Reshaping an antibody against a stress-response A/B barrel protein

The surface this antibody covers is mostly helical, with an adjoining loop and strand, and it mixes hydrophobic side chains with acidic and basic ones. It belongs to a stress-response A/B barrel domain-containing protein from Nautiliaceae, and the binder is an Fv of heavy and light variable domains. Every structure and binding effect here is computed from a model of the interface; none is measured.

Target sequence: MIKHVVIFKTQKNAPLNEFKKRIEDLKIYIKEIKSIEVGIDIRFDKNPSDFCVITKVENIKDLEIYATHPKHLEVIEFIKPYIKERCVVDYEK

Starting design: VH: EVQLVESGGGLVQPKGSLKLSCAASGFTFSSYFMNWVRQAPGKGLEWVARISAGSSDPATYYADSVKDRFTISRDDSQSMLYLQMNNLKTEDTAMYYCVRAYIRYNGYYLINYFDYWGQGTLVTVSA VL: DIQMTQSTSSLSASLGDRVTISCRASQDISNDLNWYQQKPDGTVKVLIYYADKLQSGVPSRFSGSGSGTDYSLTISNLEQEDIATYFCQQYFTFPFTFGGGTKLEIK

In silico complex, binder last:
């Protein structure tokens, strides 16, 4: 199993709840997603990020299927005008 | 070989309607975002509409100049793209191109360009 | 809507010249910019994507540069087949918009 974890900083007016809905709905369309979760920051520490996406897939092949899926690309297009920074880690679990 | 063949252009009067078709072949049509782009005679290119892929209710997007008058649709079982044009105006006179999008995300930036263009179909709106 | 401005609508140059075509966006588009070539017969192809990436099969005499709001297409060692109209296009946000085009002619 692979965990794909992405952390984002956004523009101040980013519609984070809409991002959460659209990203988590990807599980409806992309069967390779074992689980997907969006977390929105609640602590507001020094220099915080705004939200994260945690996606679980079986293997690297399935991660590529997820990454290139039309529904995922559609969501990326929606969120990208609001994104300032992106960090990613992929790890085996 | 990727092929995009438009049809349905012609001469039509203002306030009339016309439906353009695009027959696609040589690729998995249902996996690709599809667009219409137009070019008025002697003018530049103008993006008209896009339809997304990967579901039975794909998202649609329109240029402001055609919004509420034009409807983009697709039939994935027949590999067909459509543009229903209503309440046509003389400024809609143009060559209309069926266009495939190449879209990829590499983790750093989004790639999104029009990689295949049809030959075009001419729409003339004249009294 | 993001306006794309190509301030030069027509450009005349000699074979072997180096030419630069400019494109300015009305706001920062984060390199979400493509350059297209439209030949006199009307056929269109992408030359440069994401501001500075050369498309497969396009000669290396074509290059893209710029960031933010200001972008350029450069053609070094101009050849006869480079007679065309060149368009920039942004895809940062909807609606996608093209520049007005720059027609390149050979003296």
């Amino acid at each position: 199993m692979i965990k794909h974890v992405v952390i984002f900083k956004t523009q101040k007016n980013a519609p984070l709840n809409e991002f959460k809905k659209r990203i988590e709905d990807l599980k409806i369309y992309i069967k390779e997603i074992k689980s997907i979760e969006v977390g929105i920051d609640i602590r507001f520490d020094k220099n915080p990020s705004d939200f994260c996406v945690i996606t679980k897939v079986e293997n690297i092949k399935d991660l590529e299927i997820y990454a290139t899926h039309p529904k995922h690309l559609e969501v990326i297009e929606f969120i990208k005008p609001y994104i300032k920074e992106r960090c990613v880690v992929d790890y085996e679990k | 070989e990727v092929q995009l063949v438009e049809s349905g252009g012609g001469l039509v009067q203002p306030k009339g309607s016309l439906k353009l078709s695009c027959a696609a072949s040589g690729f998995t049509f249902s996996s690709y975002f599809m667009n219409w782009v137009r070019q008025a005679p002697g003018k530049g290119l103008e993006w008209v509409a896009r339809i997304s892929a990967g579901s039975s209710d794909p998202a649609t997007y329109y240029a402001d100049s055609v919004k509420d008058r034009f409807t983009i649709s697709r039939d994935d079982s027949q590999s067909m793209l459509y543009l229903q044009m209503n309440n046509l105006k003389t400024e809609d006179t143009a060559m209309y191109y069926c266009v495939r999008a190449y879209i990829r995300y590499n983790g750093y930036y989004l790639i999104n360009y029009f990689d295949y263009w049809g030959q075009g179909t001419l729409v003339t709106v004249s009294a | 809507d993001i306006q794309m401005t190509q301030s030069t609508s027509s450009l005349s140059a000699s074979l072997g010249d180096r030419v630069t075509i400019s494109c300015r966006a009305s706001q920062d588009i984060s390199n979400d910019l493509n350059w297209y070539q439209q030949k006199p017969d009307g056929t269109v192809k992408v030359l440069i994507y994401y501001a500075d990436k050369l498309q497969s099969g396009v000669p290396s005499r074509f290059s893209g540069s710029g960031s933010g709001t200001d972008y350029s297409l450069t053609i070094s060692n101009l050849e006869q087949e480079d007679i065309a109209t060149y368009f920039c296009q942004q895809y940062f946000t909807f609606p996608f918009t093209f520049g007005g085009g720059t027609k390149l002619e050979i003296k």

Numbering runs sequentially along each chain, without an antibody numbering scheme. Binder residues are marked heavy or light, and the rest belong to the target. At the start, heavy CDR-H1 and CDR-H2 lie against Tyr29, Pro70, Lys71 and Glu74 and reach Glu77. CDR-H3 spans Leu73, Ile76, Glu77, Lys80 and Arg86, while the light chain meets Lys80 and Pro81. Each round alters the template, meaning the best design so far, and is compared with it.

1. Heavy R50W/N112D and light F96L all involve Glu77, which forms a salt bridge with heavy Arg50, hydrogen-bonds to heavy Asn112 and grazes light Phe96. Does this variant gain or lose predicted affinity? Prediction: It loses a great deal, and the template stays. The model cannot place it reliably on the target. Removing a positive partner of Glu77 while adding an acid nearby is a plausible cause, though the replacements are not separated.

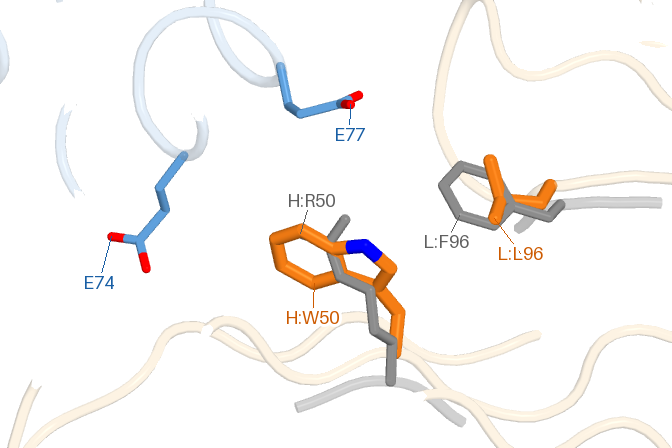
Heavy R50W and light F96L near Glu74 and Glu77, with old side chains gray, new ones orange and target residues blue. These views use one predicted model apiece and draw its polar contacts as dashes; a bond that most other predictions lack is treated as absent in the text.

2. Heavy L110F replaces a CDR-H3 leucine that rests against Glu77 and Lys80. Does the variant lose predicted affinity? Prediction: No, it gains affinity and becomes the template. Heavy Phe110 keeps those contacts and also reaches Ile76. The broader ring probably covers more of the hydrophobic surface formed by Ile76 and the carbon stems of its charged neighbours.

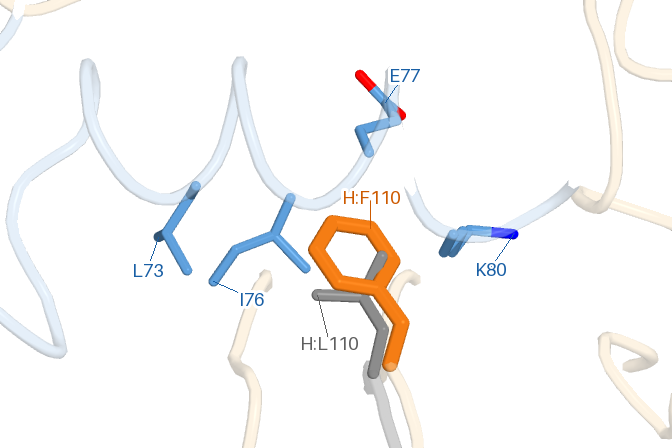
Heavy L110F with Leu73, Ile76, Glu77 and Lys80.

3. Heavy S52R changes a CDR-H2 serine that only brushes Glu74. Could it weaken the modelled interaction? Prediction: Yes, it likely weakens it severely, so the template stands. No dependable bound arrangement emerges. Arginine would complement the charge of Glu74, but there may be too little room for so long a side chain.

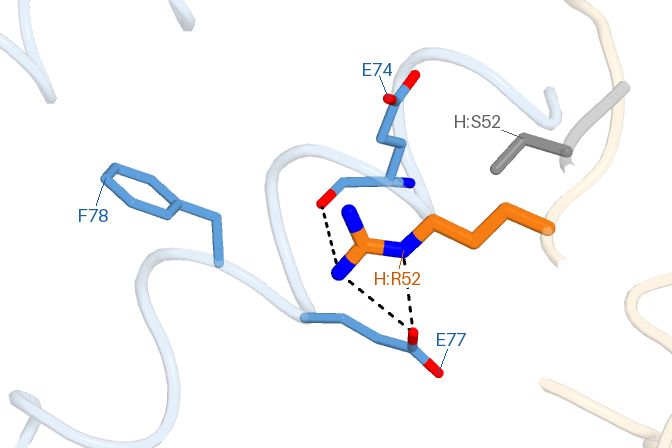
Heavy S52R with Glu74, Glu77 and Phe78.

4. Heavy Y105P replaces a CDR-H3 tyrosine lying against Ile76 and Arg86. How does predicted affinity change? Prediction: It falls, and the replacement is dropped. Heavy Pro105 touches Ala67, Leu73 and Ile76 but leaves Arg86. Elsewhere, heavy Phe33 gains Leu73, and heavy Ala59 meets Glu74, with a backbone hydrogen bond. These additions apparently cannot make up for losing the ring beside Arg86, and proline may also distort the loop.

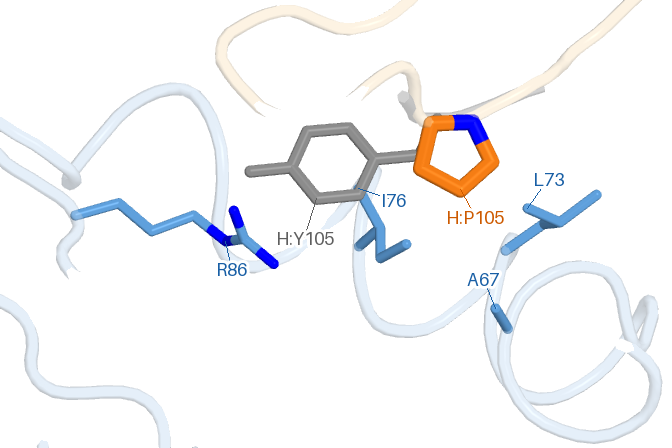
Heavy Y105P with Ala67, Leu73, Ile76 and Arg86.

5. Heavy I103A/F110L comes with light F92Y. Heavy Ile103 sits against Leu73, heavy Phe110 covers Ile76, Glu77 and Lys80, and light Phe92 only skims Lys80 and Pro81 in this template. Is predicted affinity gained or lost? Prediction: It is lost, and the template remains. Heavy Ala103 hardly reaches Leu73 and heavy Leu110 gives up Ile76, while light Tyr92 settles on Pro81 and heavy Phe33 shifts from Glu74 to Leu73. Undoing round 2 probably contributes, but each replacement's share is unknown.

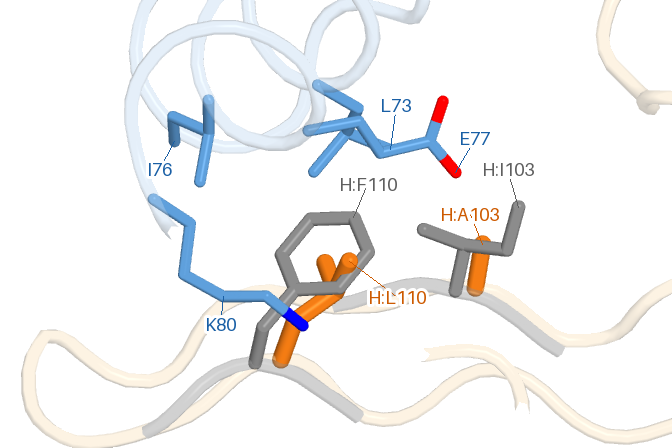
Heavy F110L and I103A with Leu73, Ile76, Glu77 and Lys80.

6. Heavy I103D puts an acid in place of the isoleucine touching Leu73. Does the variant lose predicted affinity? Prediction: Yes, affinity is lost, and the isoleucine stays. Heavy Asp103 gives up the hydrophobic contact and lies close to Glu77, where like charges probably repel. Heavy Phe33 and Ala59 make the same extra contacts as in round 4, again without rescuing the design.

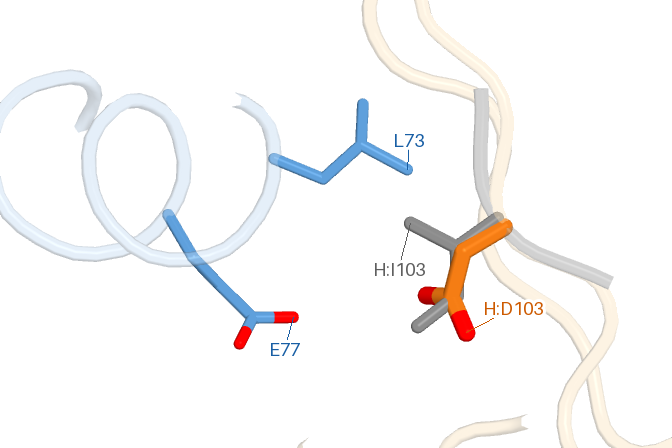
Heavy I103D with Leu73 and Glu77.

7. Heavy Y105F removes the hydroxyl from the ring that lies on Ile76 and Arg86. Could this weaken the modelled interaction? Prediction: Unlikely; it should strengthen it, and the variant becomes the template. Heavy Phe105 keeps both contacts, so the contacts alone do not explain the gain. The tyrosine hydrogen-bonds to Arg86 in the starting design but not in the round 2 template, so its hydroxyl may have been costly to bury without a partner.

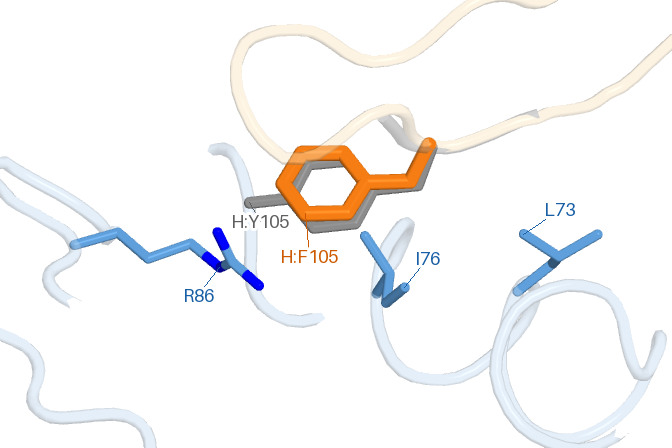
Heavy Y105F with Leu73, Ile76 and Arg86.

8. Heavy S52T/R104F is combined with light F92L. Heavy Ser52 grazes Glu74, heavy Arg104 grazes Thr68 and Leu73, and the backbone of light Phe92 hydrogen-bonds to Lys80. What happens to predicted affinity? Prediction: It holds about steady, and the template is kept. Heavy Thr52 rests on Glu74 and hydrogen-bonds to it, heavy Phe104 just reaches Thr68, and light Leu92 loses the backbone bond. Heavy Phe33, Arg50 and Ser55 add contacts with Leu73, Glu77 and Lys71, respectively. Gains and losses may cancel.

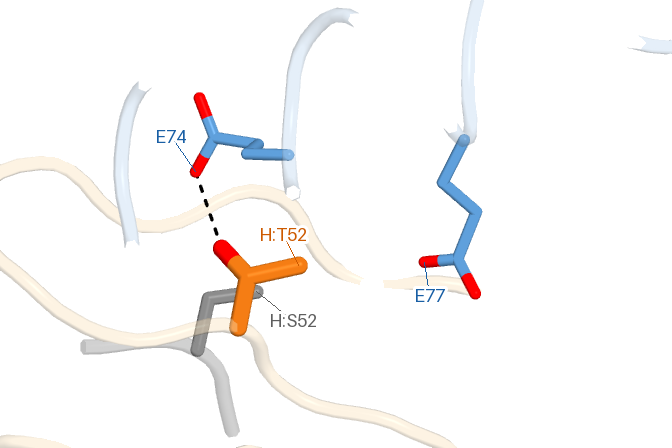
Heavy S52T with Glu74 and Glu77.

9. Heavy F33Y/G54T/A59L enlarges residues in CDR-H1 and CDR-H2. Heavy Phe33 lies on Pro70 and Glu74, heavy Gly54 skirts Tyr29, His69, Pro70 and Lys71, and heavy Ala59 brushes Glu74. Does the variant gain or lose predicted affinity? Prediction: It loses heavily and is set aside. The model finds no convincing complex. Added bulk may crowd loops that already sit close to the target, though no single replacement can be blamed.

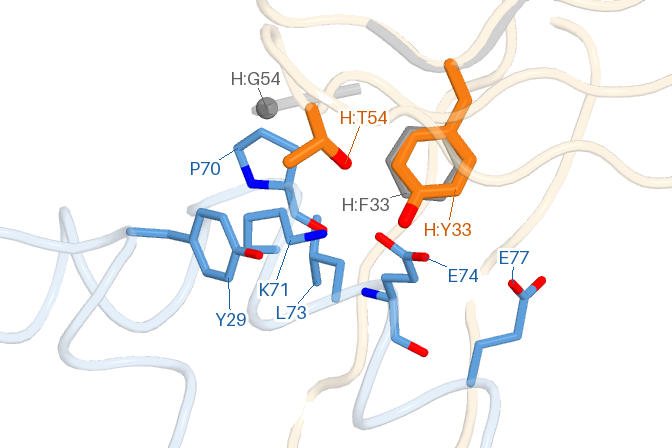
Heavy F33Y and G54T, laid onto the earlier design's pose, with Tyr29, Pro70, Lys71 and Glu74.

10. Heavy F105L exchanges the ring against Ile76 and Arg86 for a branched aliphatic side chain. Does predicted affinity suffer? Prediction: Yes, it declines, and phenylalanine is retained. Heavy Leu105 holds Ile76 but loses Arg86, as proline did. This suggests that hydrophobicity is not enough here, and that a flat aromatic face suits the arginine better.

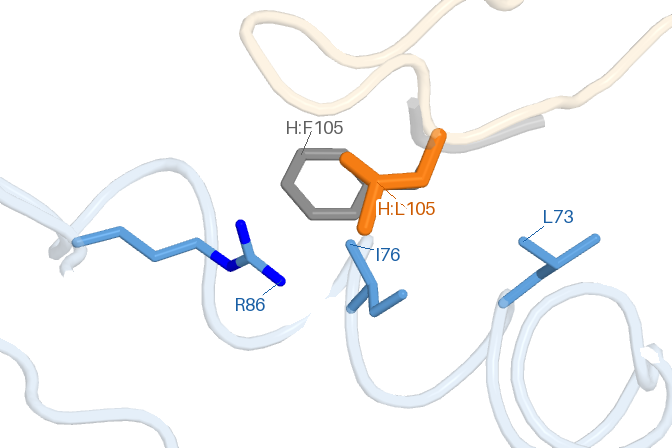
Heavy F105L with Leu73, Ile76 and Arg86.

11. Heavy G107S and light F92L replace residues whose backbones hydrogen-bond to Arg86 and Lys80, respectively. Could the pair weaken the modelled interaction? Prediction: Yes, probably by a wide margin, and the template is unchanged. Both bonds disappear, leaving only glancing contacts. Light F92L was tolerated in round 8, albeit with other replacements, so suspicion falls on heavy Ser107. Glycine may permit a backbone shape that serine disfavors.

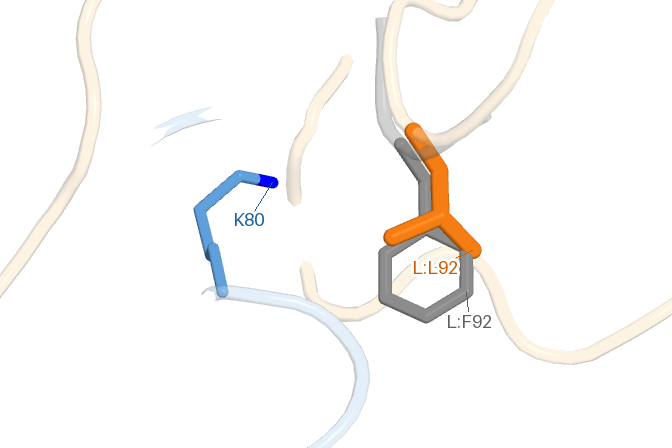
Light F92L with Lys80.

12. Heavy R104G removes a side chain that only skims Thr68 and Leu73. How does predicted affinity respond? Prediction: It stays about level, and the template keeps its arginine. Heavy Gly104 retains a faint contact with Leu73. The arginine seems to contribute little here, consistent with the tolerance of phenylalanine in round 8.

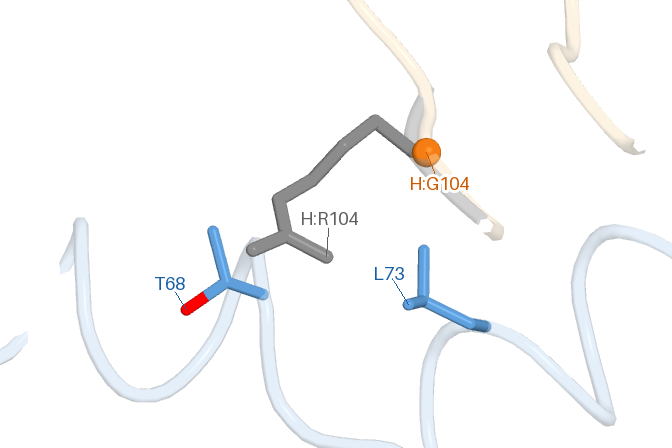
Heavy R104G with Thr68 and Leu73.

13. Heavy R104N accompanies light D32K. Heavy Arg104 brushes Thr68 and Leu73, while light Asp32, in CDR-L1, forms a salt bridge with Lys80. Is predicted affinity gained or lost? Prediction: Much of it is lost, and neither replacement is kept. No trustworthy binding arrangement is found. Since heavy position 104 tolerates very different residues, the likelier cause is the charge reversal, which would set lysine against Lys80.

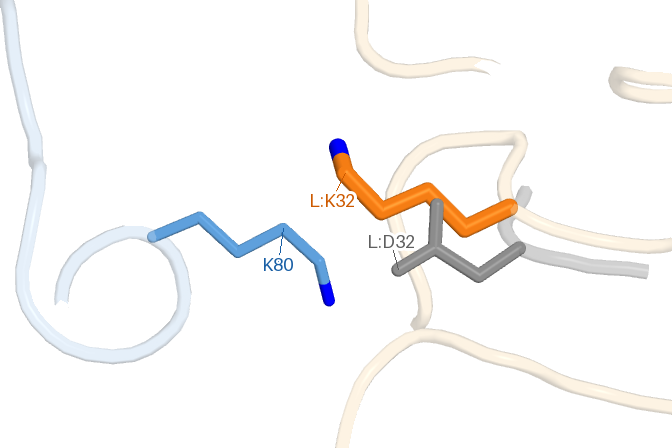
Light D32K with Lys80.

14. Light D32E/F92W lengthens the acid paired with Lys80 and enlarges the CDR-L3 residue whose backbone bonds to that lysine. Does the variant lose predicted affinity? Prediction: No, it gains affinity and becomes the template. Light Glu32 keeps the salt bridge and also lies along Lys80, while light Trp92 rests on Pro81. The light 92 backbone bond and the bond from heavy Asn112 to Glu77 are no longer evident. Fuller packing probably outweighs these losses, but the credit belongs to the pair.

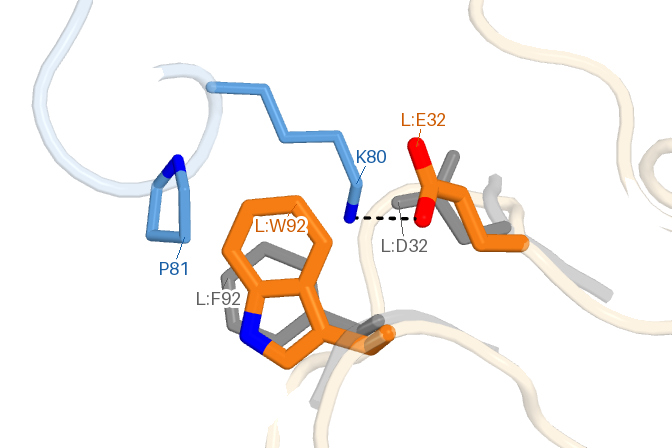
Light F92W and D32E with Lys80 and Pro81.

15. Heavy Y113K changes a CDR-H3 tyrosine that has no consistent contact with the target. Could it weaken the modelled interaction? Prediction: Unlikely; it should stay similar, and the template is retained. Heavy Lys113 finds no lasting partner either, which probably explains why the new charge matters so little.

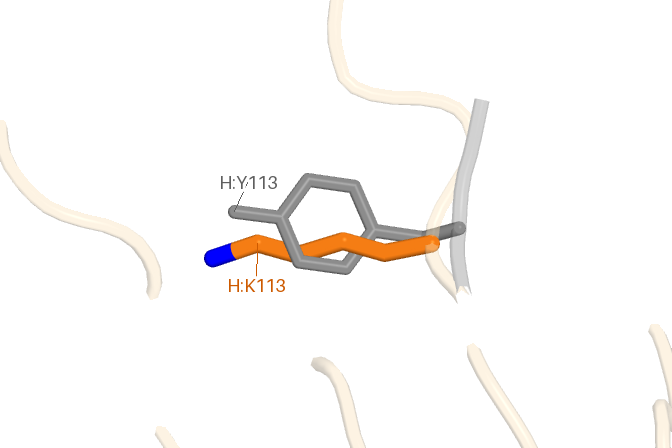
Heavy Y113K, with no target residue close enough to be drawn.

16. Heavy S52Q replaces a serine that, in the current template, sits against Glu74 and hydrogen-bonds to it. What is the change in predicted affinity? Prediction: It falls steeply, and serine stays. The model cannot settle on a bound complex. With arginine also disfavored and threonine tolerated in combination, this position appears to have room only for short side chains.

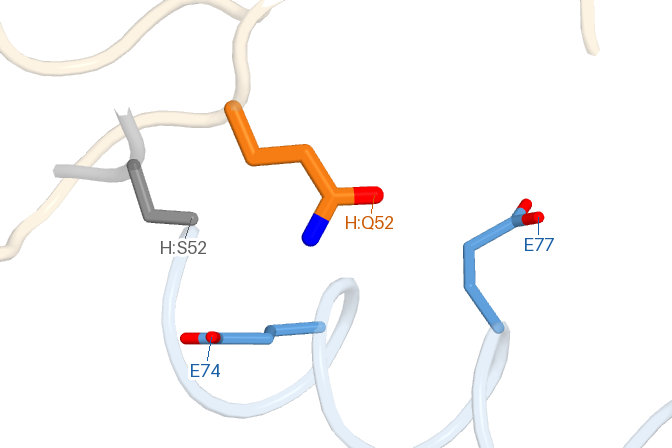
Heavy S52Q with Glu74 and Glu77.

17. Heavy I103L/Y113K is joined by light F94K. Heavy Ile103 touches Leu73, heavy Tyr113 has no regular partner, and light Phe94, in CDR-L3, lies against Glu77. Does the variant gain or lose predicted affinity? Prediction: It gains, and becomes the template. Light Lys94 forms a salt bridge with Glu77, heavy Leu103 only grazes Leu73 and Glu77, and heavy Lys113 remains unengaged. Heavy Arg104 settles on Thr68, while heavy Ser55 leaves Tyr29 and Lys71. Heavy Y113K was neutral alone, and the new salt bridge is a plausible source of the gain, but it is not separated from heavy I103L.

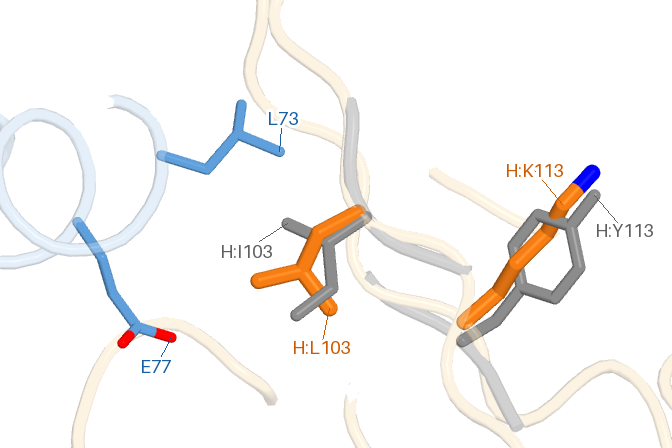
Heavy I103L and Y113K, with target residues Leu73 and Glu77.

The round 17 design is the best overall, carrying heavy I103L/Y105F/L110F/Y113K and light D32E/F92W/F94K. It is predicted to bind far better than the start, with a confidently modelled interface in which light Trp92 shows the backbone bond to Lys80 again.

Final design: VH: EVQLVESGGGLVQPKGSLKLSCAASGFTFSSYFMNWVRQAPGKGLEWVARISAGSSDPATYYADSVKDRFTISRDDSQSMLYLQMNNLKTEDTAMYYCVRAYLRFNGYYFINKFDYWGQGTLVTVSA VL: DIQMTQSTSSLSASLGDRVTISCRASQDISNELNWYQQKPDGTVKVLIYYADKLQSGVPSRFSGSGSGTDYSLTISNLEQEDIATYFCQQYWTKPFTFGGGTKLEIK

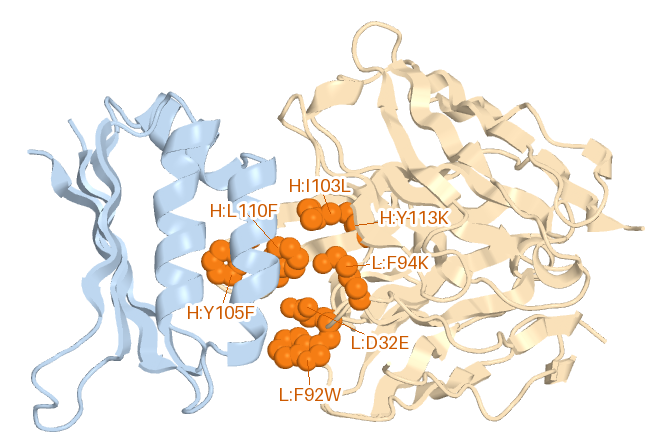
The whole final complex, with the target pale blue, the binder pale orange and side chains that differ from the start as orange spheres.

The predictions favor aromatic packing around Ile76, supported by matched charges. The clearest evidence is for phenylalanine at heavy 105, against Ile76 and Arg86, and at heavy 110, across Ile76, Glu77 and Lys80. The best design also meets Glu77 with positive side chains at heavy 50 and light 94, Lys80 with glutamate at light 32, and Pro81 with tryptophan at light 92, although these were only tested in combinations.

Near Pro70 and Glu74, the predictions favor keeping heavy Phe33 and a compact CDR-H2, with a small hydroxyl-bearing residue at heavy 52. Heavy 103 appears to suit isoleucine or leucine, and heavy Gly107 seems worth preserving, while heavy 104 and 113 look permissive. The changes to avoid, by these predictions, are long side chains at heavy 52, added bulk across the neighbouring loops, loss of the ring at heavy 105, an acid near Glu77 and a positive charge facing Lys80.